The target is a bacterial SnoaL-like domain-containing protein.

Target sequence: MSEASREIVLNAWKTFASHDAVQIEPVFTEDAEWLAPPGNATALALDCPSHMIGRTAIAGFLANDFGRLFVADVEVTFRGIHATDDLVVIEETMRSTLPGGGHYENDYCLVFELRDGLIHRVREYMDTSRAHRMVFGAGGI

Starting binder sequence: SSRNIGRITATGDYSEVLKKMKEAEEWLAENGYRPISIVLMHNMDTDYAELEIEYIPAGASDDDQ

Predicted structure:
Amino acid sequence: MSEASREIVLNAWKTFASHDAVQIEPVFTEDAEWLAPPGNATALALDCPSHMIGRTAIAGFLANDFGRLFVADVEVTFRGIHATDDLVVIEETMRSTLPGGGHYENDYCLVFELRDGLIHRVREYMDTSRAHRMVFGAGGI
Amino acid sequence: SSRNIGRITATGDYSEVLKKMKEAEEWLAENGYRPISIVLMHNMDTDYAELEIEYIPAGASDDDQ
Repeated sequence: MSEASREIVLNAWKTFASHDAVQIEPVFTEDAEWLAPPGNATALALDCPSHMIGRTAIAGFLANDFGRLFVADVEVTFRGIHATDDLVVIEETMRSTLPGGGHYENDYCLVFELRDGLIHRVREYMDTSRAHRMVFGAGGI
Repeated sequence: SSRNIGRITATGDYSEVLKKMKEAEEWLAENGYRPISIVLMHNMDTDYAELEIEYIPAGASDDDQ
């Protein structure tokens, strides 16, 4: 049960890297939501909402907007993957190259709530101070 | 240092990664070791993945002075 939930989320994570909304949409429920910290640097830099409602909005962000900020060399280090039957928590460090060639590195904790084998809600947490420094500070965008 | 670091190469096939992780944990236990950290790195551009496992003898302390 928890092994299946972990695999569902990890396989979904792989589709996020596809940059293809057609591949991404089916891993979410139709009315799924993604909740990131209000005013976070990623949302501000991309002029995107921090609270995305509906799988079309989520897939659009992942396919078309994410790569406008995190332009190259995306590397994810999974430091923890914890699962129950309906919940998966991922602790991870993401590294990437920003527009202009600067280095981005930040730590995230993402909580995936599942419904009927699909992602129904993502609650994203991050070091918001570090994200702002990395994106908008010296060496940022 | 009393700590050992093992590395296992893989790709972004997360089912295979999880299987390799379980096999490595079993090998460590059978050989008198226990893991103190297991980390999965995945480069999304190249699809290269790597498990990095830090391990010590099963009876040893995590506090490495």

Every structure and binding outcome here comes from computation rather than experiment.

If V39L and L40E are introduced into the binder, binding is predicted to weaken sharply. Binder V39 only grazes target T77 and F78, whereas L40 pairs its backbone with F78 and rests against it. The candidate has no reliable pose. A charge beside an aromatic ring may be costly, but the two changes cannot be separated, and the starting design remains the current lead.

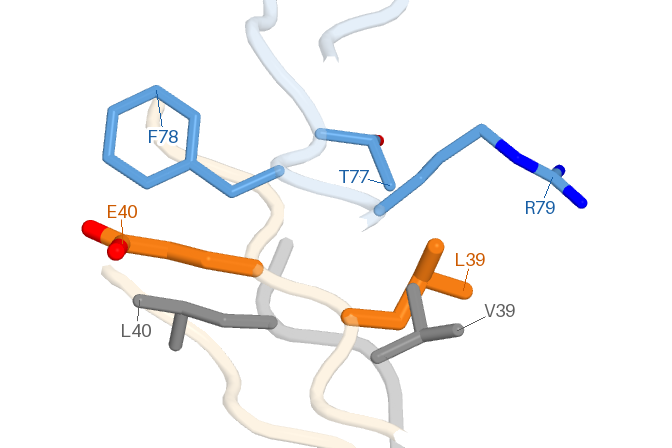
V39L and L40E near target T77, F78 and R79, with old side chains gray, new ones orange and target residues blue. In every panel, a dashed line is a polar contact in that particular model; some don't hold up in repeat predictions, and the text doesn't count them.

Under D45N, predicted affinity moves downward. Binder D45, in a loop, hydrogen-bonds to the backbone of target D73 while lying near its negative charge. Asparagine would remove that repulsion, yet no dependable pose emerges. The carboxylate may be worth more as a hydrogen-bond acceptor than it costs, and it stays.

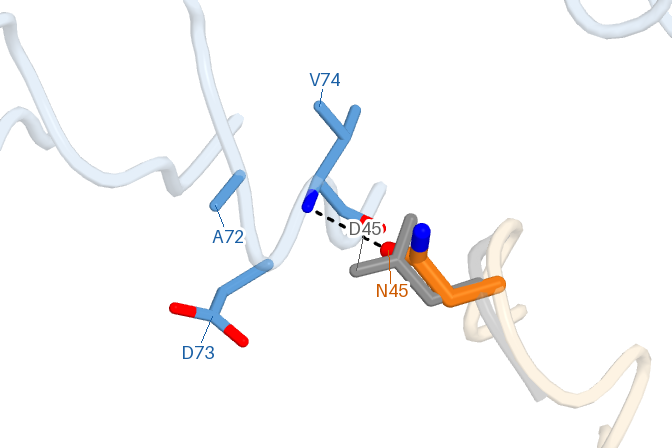
D45N beside target A72, D73 and V74.

After L40M and D45E, the binder is expected to hold the target more loosely than the current lead does. Methionine stays nonpolar and glutamate stays acidic, but their extra reach and flexibility may disturb the contacts with target F78 and D73. With the pose uncertain, neither can be singled out, and both are dropped.

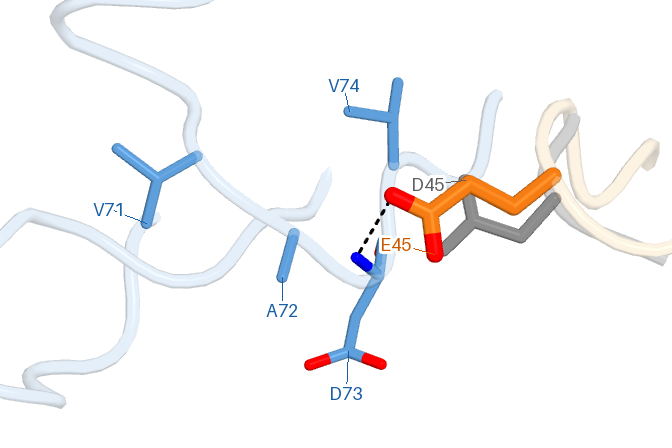
D45E beside target A72, D73 and V74.

Introducing L40T and N43Y weakens predicted binding greatly. Threonine offers target F78 a smaller, more polar partner, while tyrosine adds bulk where binder N43 only brushes target V74 and E75. Either could explain the failure to settle into a pose, and the pair is discarded.

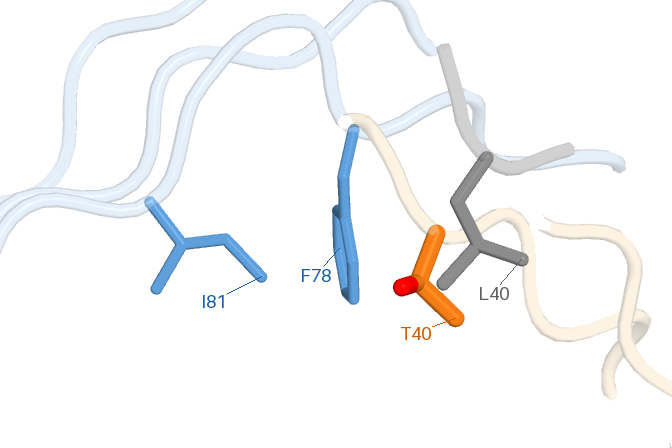
L40T near target F78 and I81.

Under Y14A and L18F, computed affinity hardly moves, although the binder shifts. In its first helix, Y14 lies against target L10 and F78, but alanine merely skims target K14. Binder L18 touches target R6 and L10, while phenylalanine touches L10 and K14. Binder K22 and E25 gain salt bridges to target E7 and R6, respectively, and binder S15 loses its hydrogen bond to E7. Gains and losses appear to cancel, so the lead is unchanged.

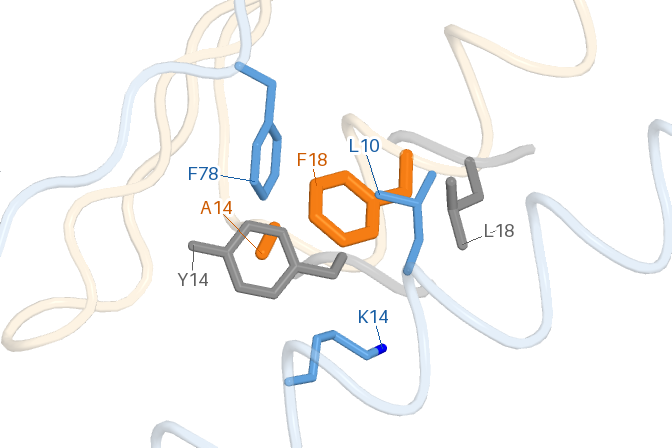
Y14A and L18F near target L10, K14 and F78, with the old binder laid onto the new pose.

After G59D, the binder is predicted to hold on far more tightly than the current lead does. Neither residue at this position in the second helix makes lasting contact with the target. Elsewhere, binder Y14 gains a hydrogen bond to the backbone of target L10, binder E25 forms a salt bridge with target R6, and binder S15 releases target E7. The effect seems indirect, perhaps because replacing flexible glycine steadies the fold. This candidate becomes the current lead.

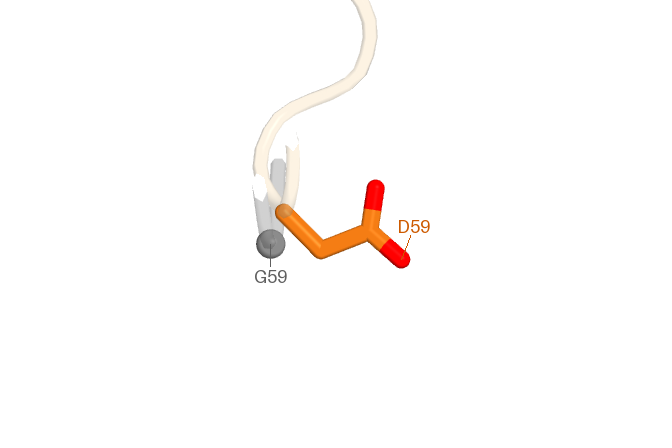
G59D, with the old binder laid onto the new pose and no target residue close enough to draw.

If Y14Q and L40H are introduced, binding is expected to weaken severely. Binder Y14 now lies against target L10, K14 and F78, and L40 also meets F78. Making both positions more polar probably leaves this largely nonpolar patch poorly covered. No trustworthy pose results, and neither change is kept.

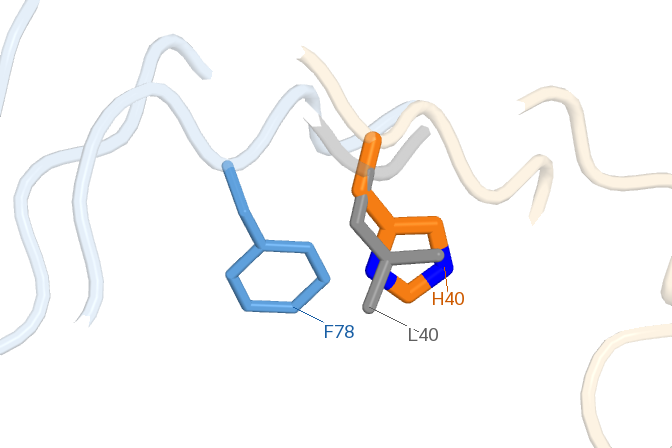
L40H beside target F78.

Under E25R and L40V, modelled affinity falls steeply and the pose becomes uncertain. Arginine replaces the binder's salt bridge to target R6 with a like charge, while valine shortens the side chain facing target F78. Repulsion is a plausible cause, though this pair cannot establish it. The current lead stands.

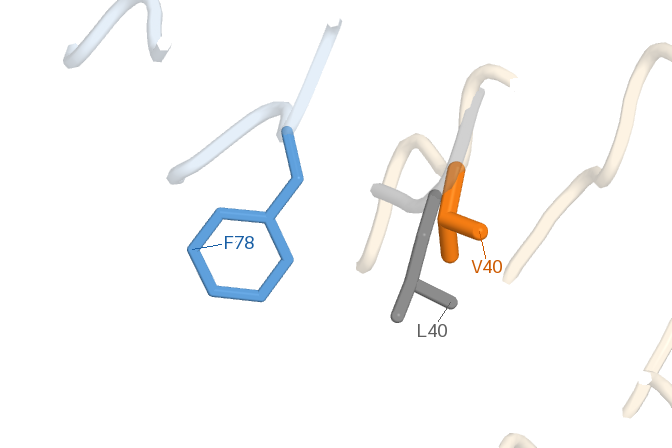
L40V beside target F78, with the candidate laid onto the earlier pose.

After D45S, the predicted hold is much looser than the current lead's. Binder D45 hydrogen-bonds to the backbones of target D73 and V74, whereas serine reaches only D73. Binder L18 gains contact with target E7, but the binder's Y14 hydrogen bond and E25 salt bridge disappear. Again, removing the like charge does not pay, suggesting that aspartate's particular geometry helps seat the binder. D45 is retained.

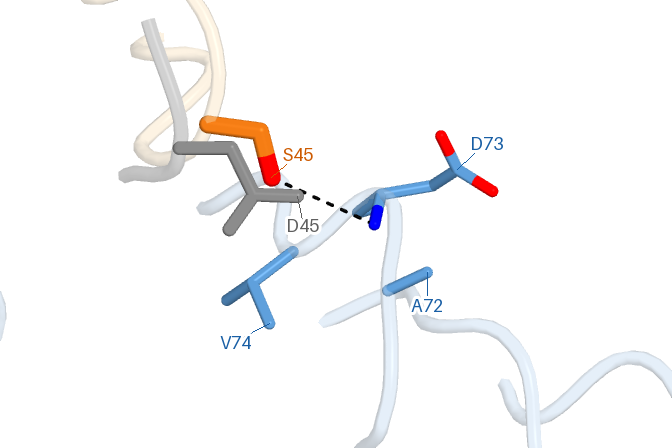
D45S beside target A72, D73 and V74.

With Y14R and E25Y in the binder, predicted binding weakens markedly. Arginine brings a positive charge near target K14 and the nonpolar L10 and F78, while tyrosine cannot form the salt bridge to target R6. Either may contribute to the loss of a reliable pose, and the candidate is set aside.

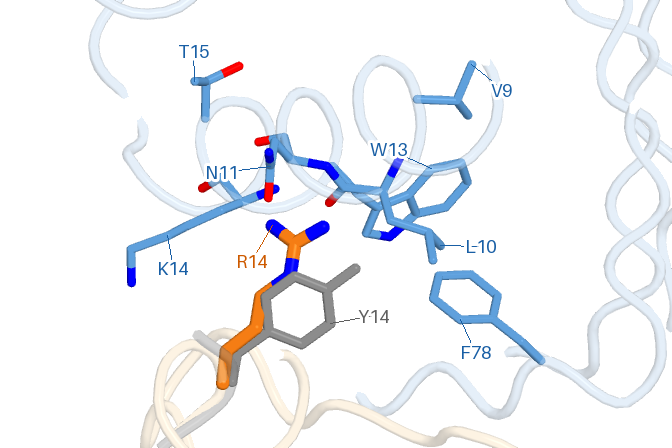
Y14R near target L10, W13, K14 and F78, with the candidate laid onto the earlier pose.

Under D13T and H42Y, computed affinity moves upward. Binder position 13 has no stable target contact before or after. At strand position 42, tyrosine keeps histidine's backbone pairing with target V76 and adds packing against target W13, which binder Y14 and M44 now also touch. This nonpolar cluster is the likely source of the gain, though D13T may contribute. Both changes enter the current lead.

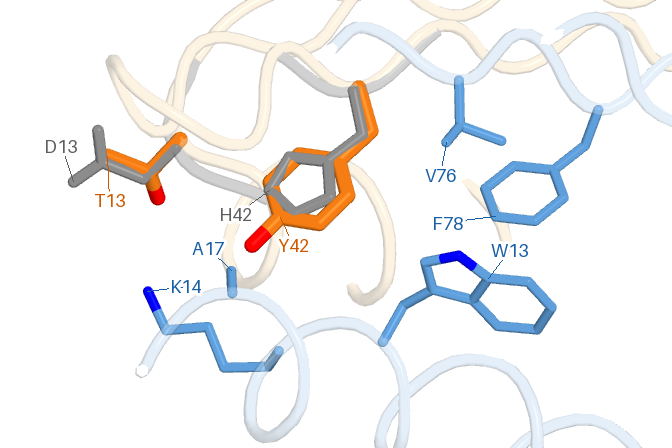
D13T and H42Y, with target W13, K14, A17, V76 and F78.

After Y14W, the binder is expected to hold about as tightly as the current lead does. Tryptophan preserves the hydrogen bond to the backbone of target L10 and the packing on target L10, W13, K14 and F78. Binder L18, M21 and L40 pick up contacts with target N11, R6 and L10, respectively, without evident benefit. Tyrosine seems to cover the patch adequately and is kept.

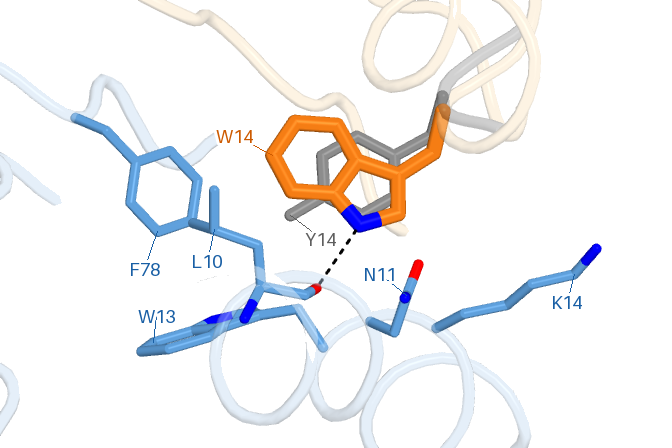
Y14W among target L10, N11, W13, K14 and F78.

If K22H and L40V are introduced, predicted binding stays about the same. Binder K22 touches target E3 and forms a salt bridge with target E7, while histidine instead hydrogen-bonds to E3. Binder E26 also no longer lies near the like-charged E3, which may compensate. Valine retains both backbone pairing and packing with target F78, pointing to E25R as the likelier culprit in the earlier pair, although the background has since changed. Neither change is adopted.

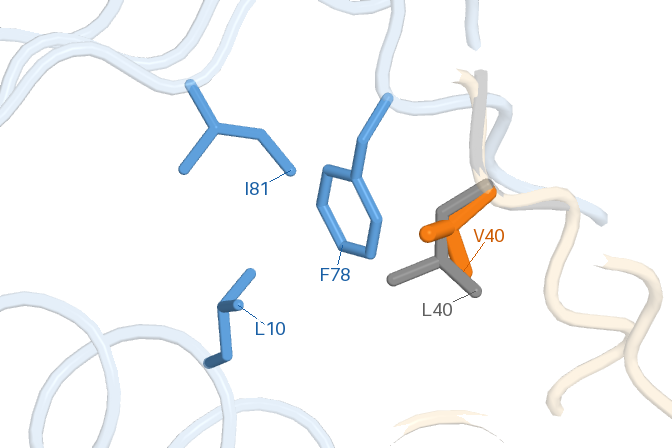
L40V near target L10, F78 and I81.

Under M41Y, modelled affinity is essentially unchanged. Binder M41 rests on target E75, and tyrosine adds a hydrogen bond to that contact. Such a bond may gain little because water competes for both partners. Methionine stays.

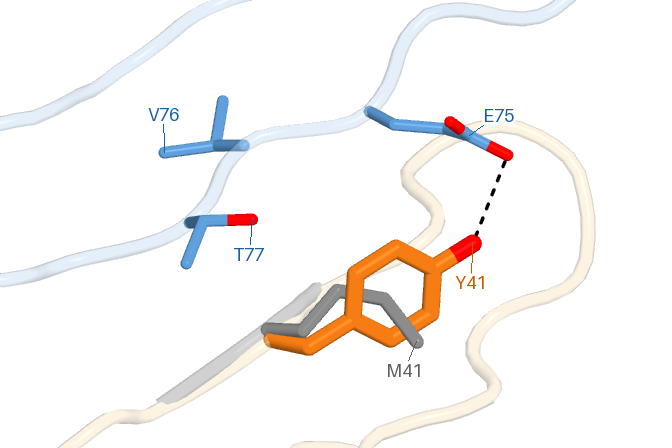
M41Y beside target E75, V76 and T77.

After K22L and N43H, the predicted hold is about as tight as the current lead's. Leucine trades the binder's salt bridge with target E7 for simple packing, and binder E26 again escapes the charge of target E3. Histidine, like asparagine, only skirts target V74 and E75, now brushing D73 too. The salt bridge looks dispensable, but the lead does not change.

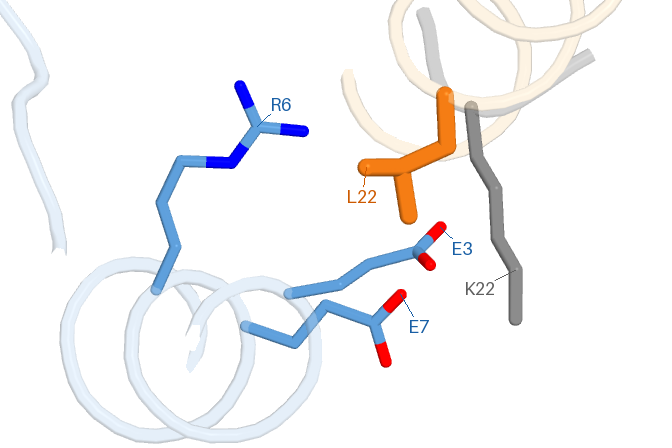
K22L near target E3, R6 and E7.

Introducing Y42F leaves predicted binding much the same. Phenylalanine preserves the backbone pairing with target V76 and the packing on target W13, and also touches target A17. The ring, rather than the hydroxyl, appears to be what matters. Tyrosine remains.

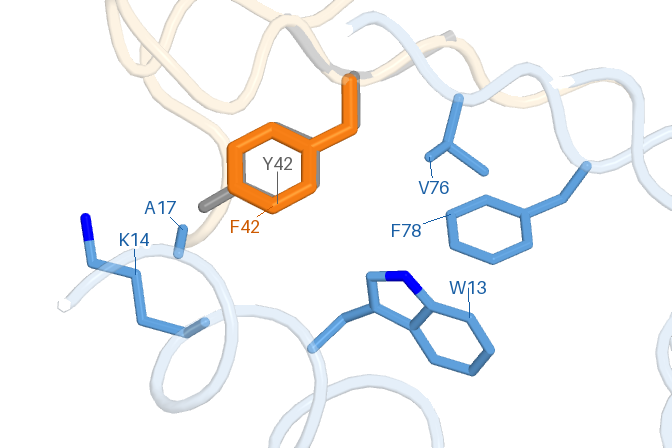
Y42F near target W13, A17 and V76.

Under L40I, computed affinity barely moves. Isoleucine pairs with target F78 and lies against it as leucine does, while binder M21 gains contact with target R6 and binder E26 parts from target E3. Another branched nonpolar side chain seems to serve equally well, and the change is not taken up.

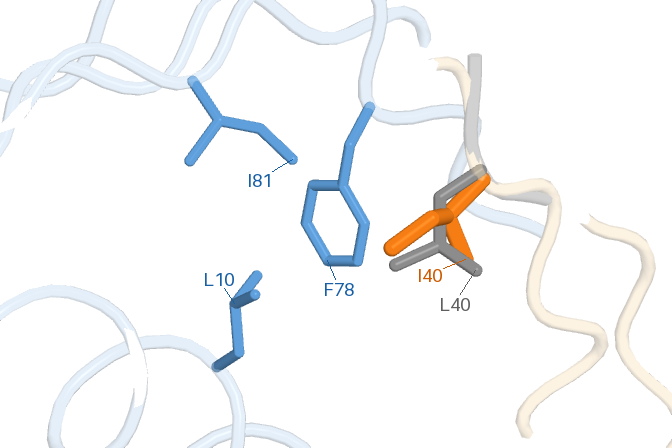
L40I near target L10, F78 and I81.

The best design overall carries D13T, H42Y and G59D. It is predicted to bind far better than the starting design, with a confidently modelled interface.

Final binder sequence: SSRNIGRITATGTYSEVLKKMKEAEEWLAENGYRPISIVLMYNMDTDYAELEIEYIPADASDDDQ

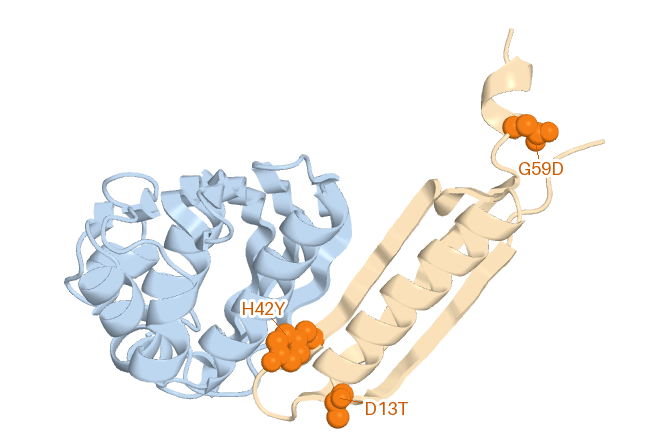
The final complex, with the target pale blue, the binder pale orange and the changed side chains as orange spheres.

For this target, the predictions favor a binder strand and loop that pair backbones with target F78, V76 and V74 through binder positions 40, 42 and 44. Position 40 suits leucine, isoleucine or valine, and position 42 suits tyrosine or phenylalanine against target W13. Binder M44, never varied, covers target W13, F16, A17 and V74. Aspartate is preferred at 45, despite the nearby charge of target D73.

On the binder's first helix, the predictions favor tyrosine or tryptophan at 14, although alanine is tolerated alongside L18F, and an acidic residue at 25 facing target R6. Positions 22 and 41 are more forgiving, and away from the interface aspartate is favored over glycine at 59. The predictions argue against replacing D45, and against polar or charged side chains at 40, glutamine or arginine at 14, and loss of the acid at 25, though the evidence at those three positions comes only from paired changes.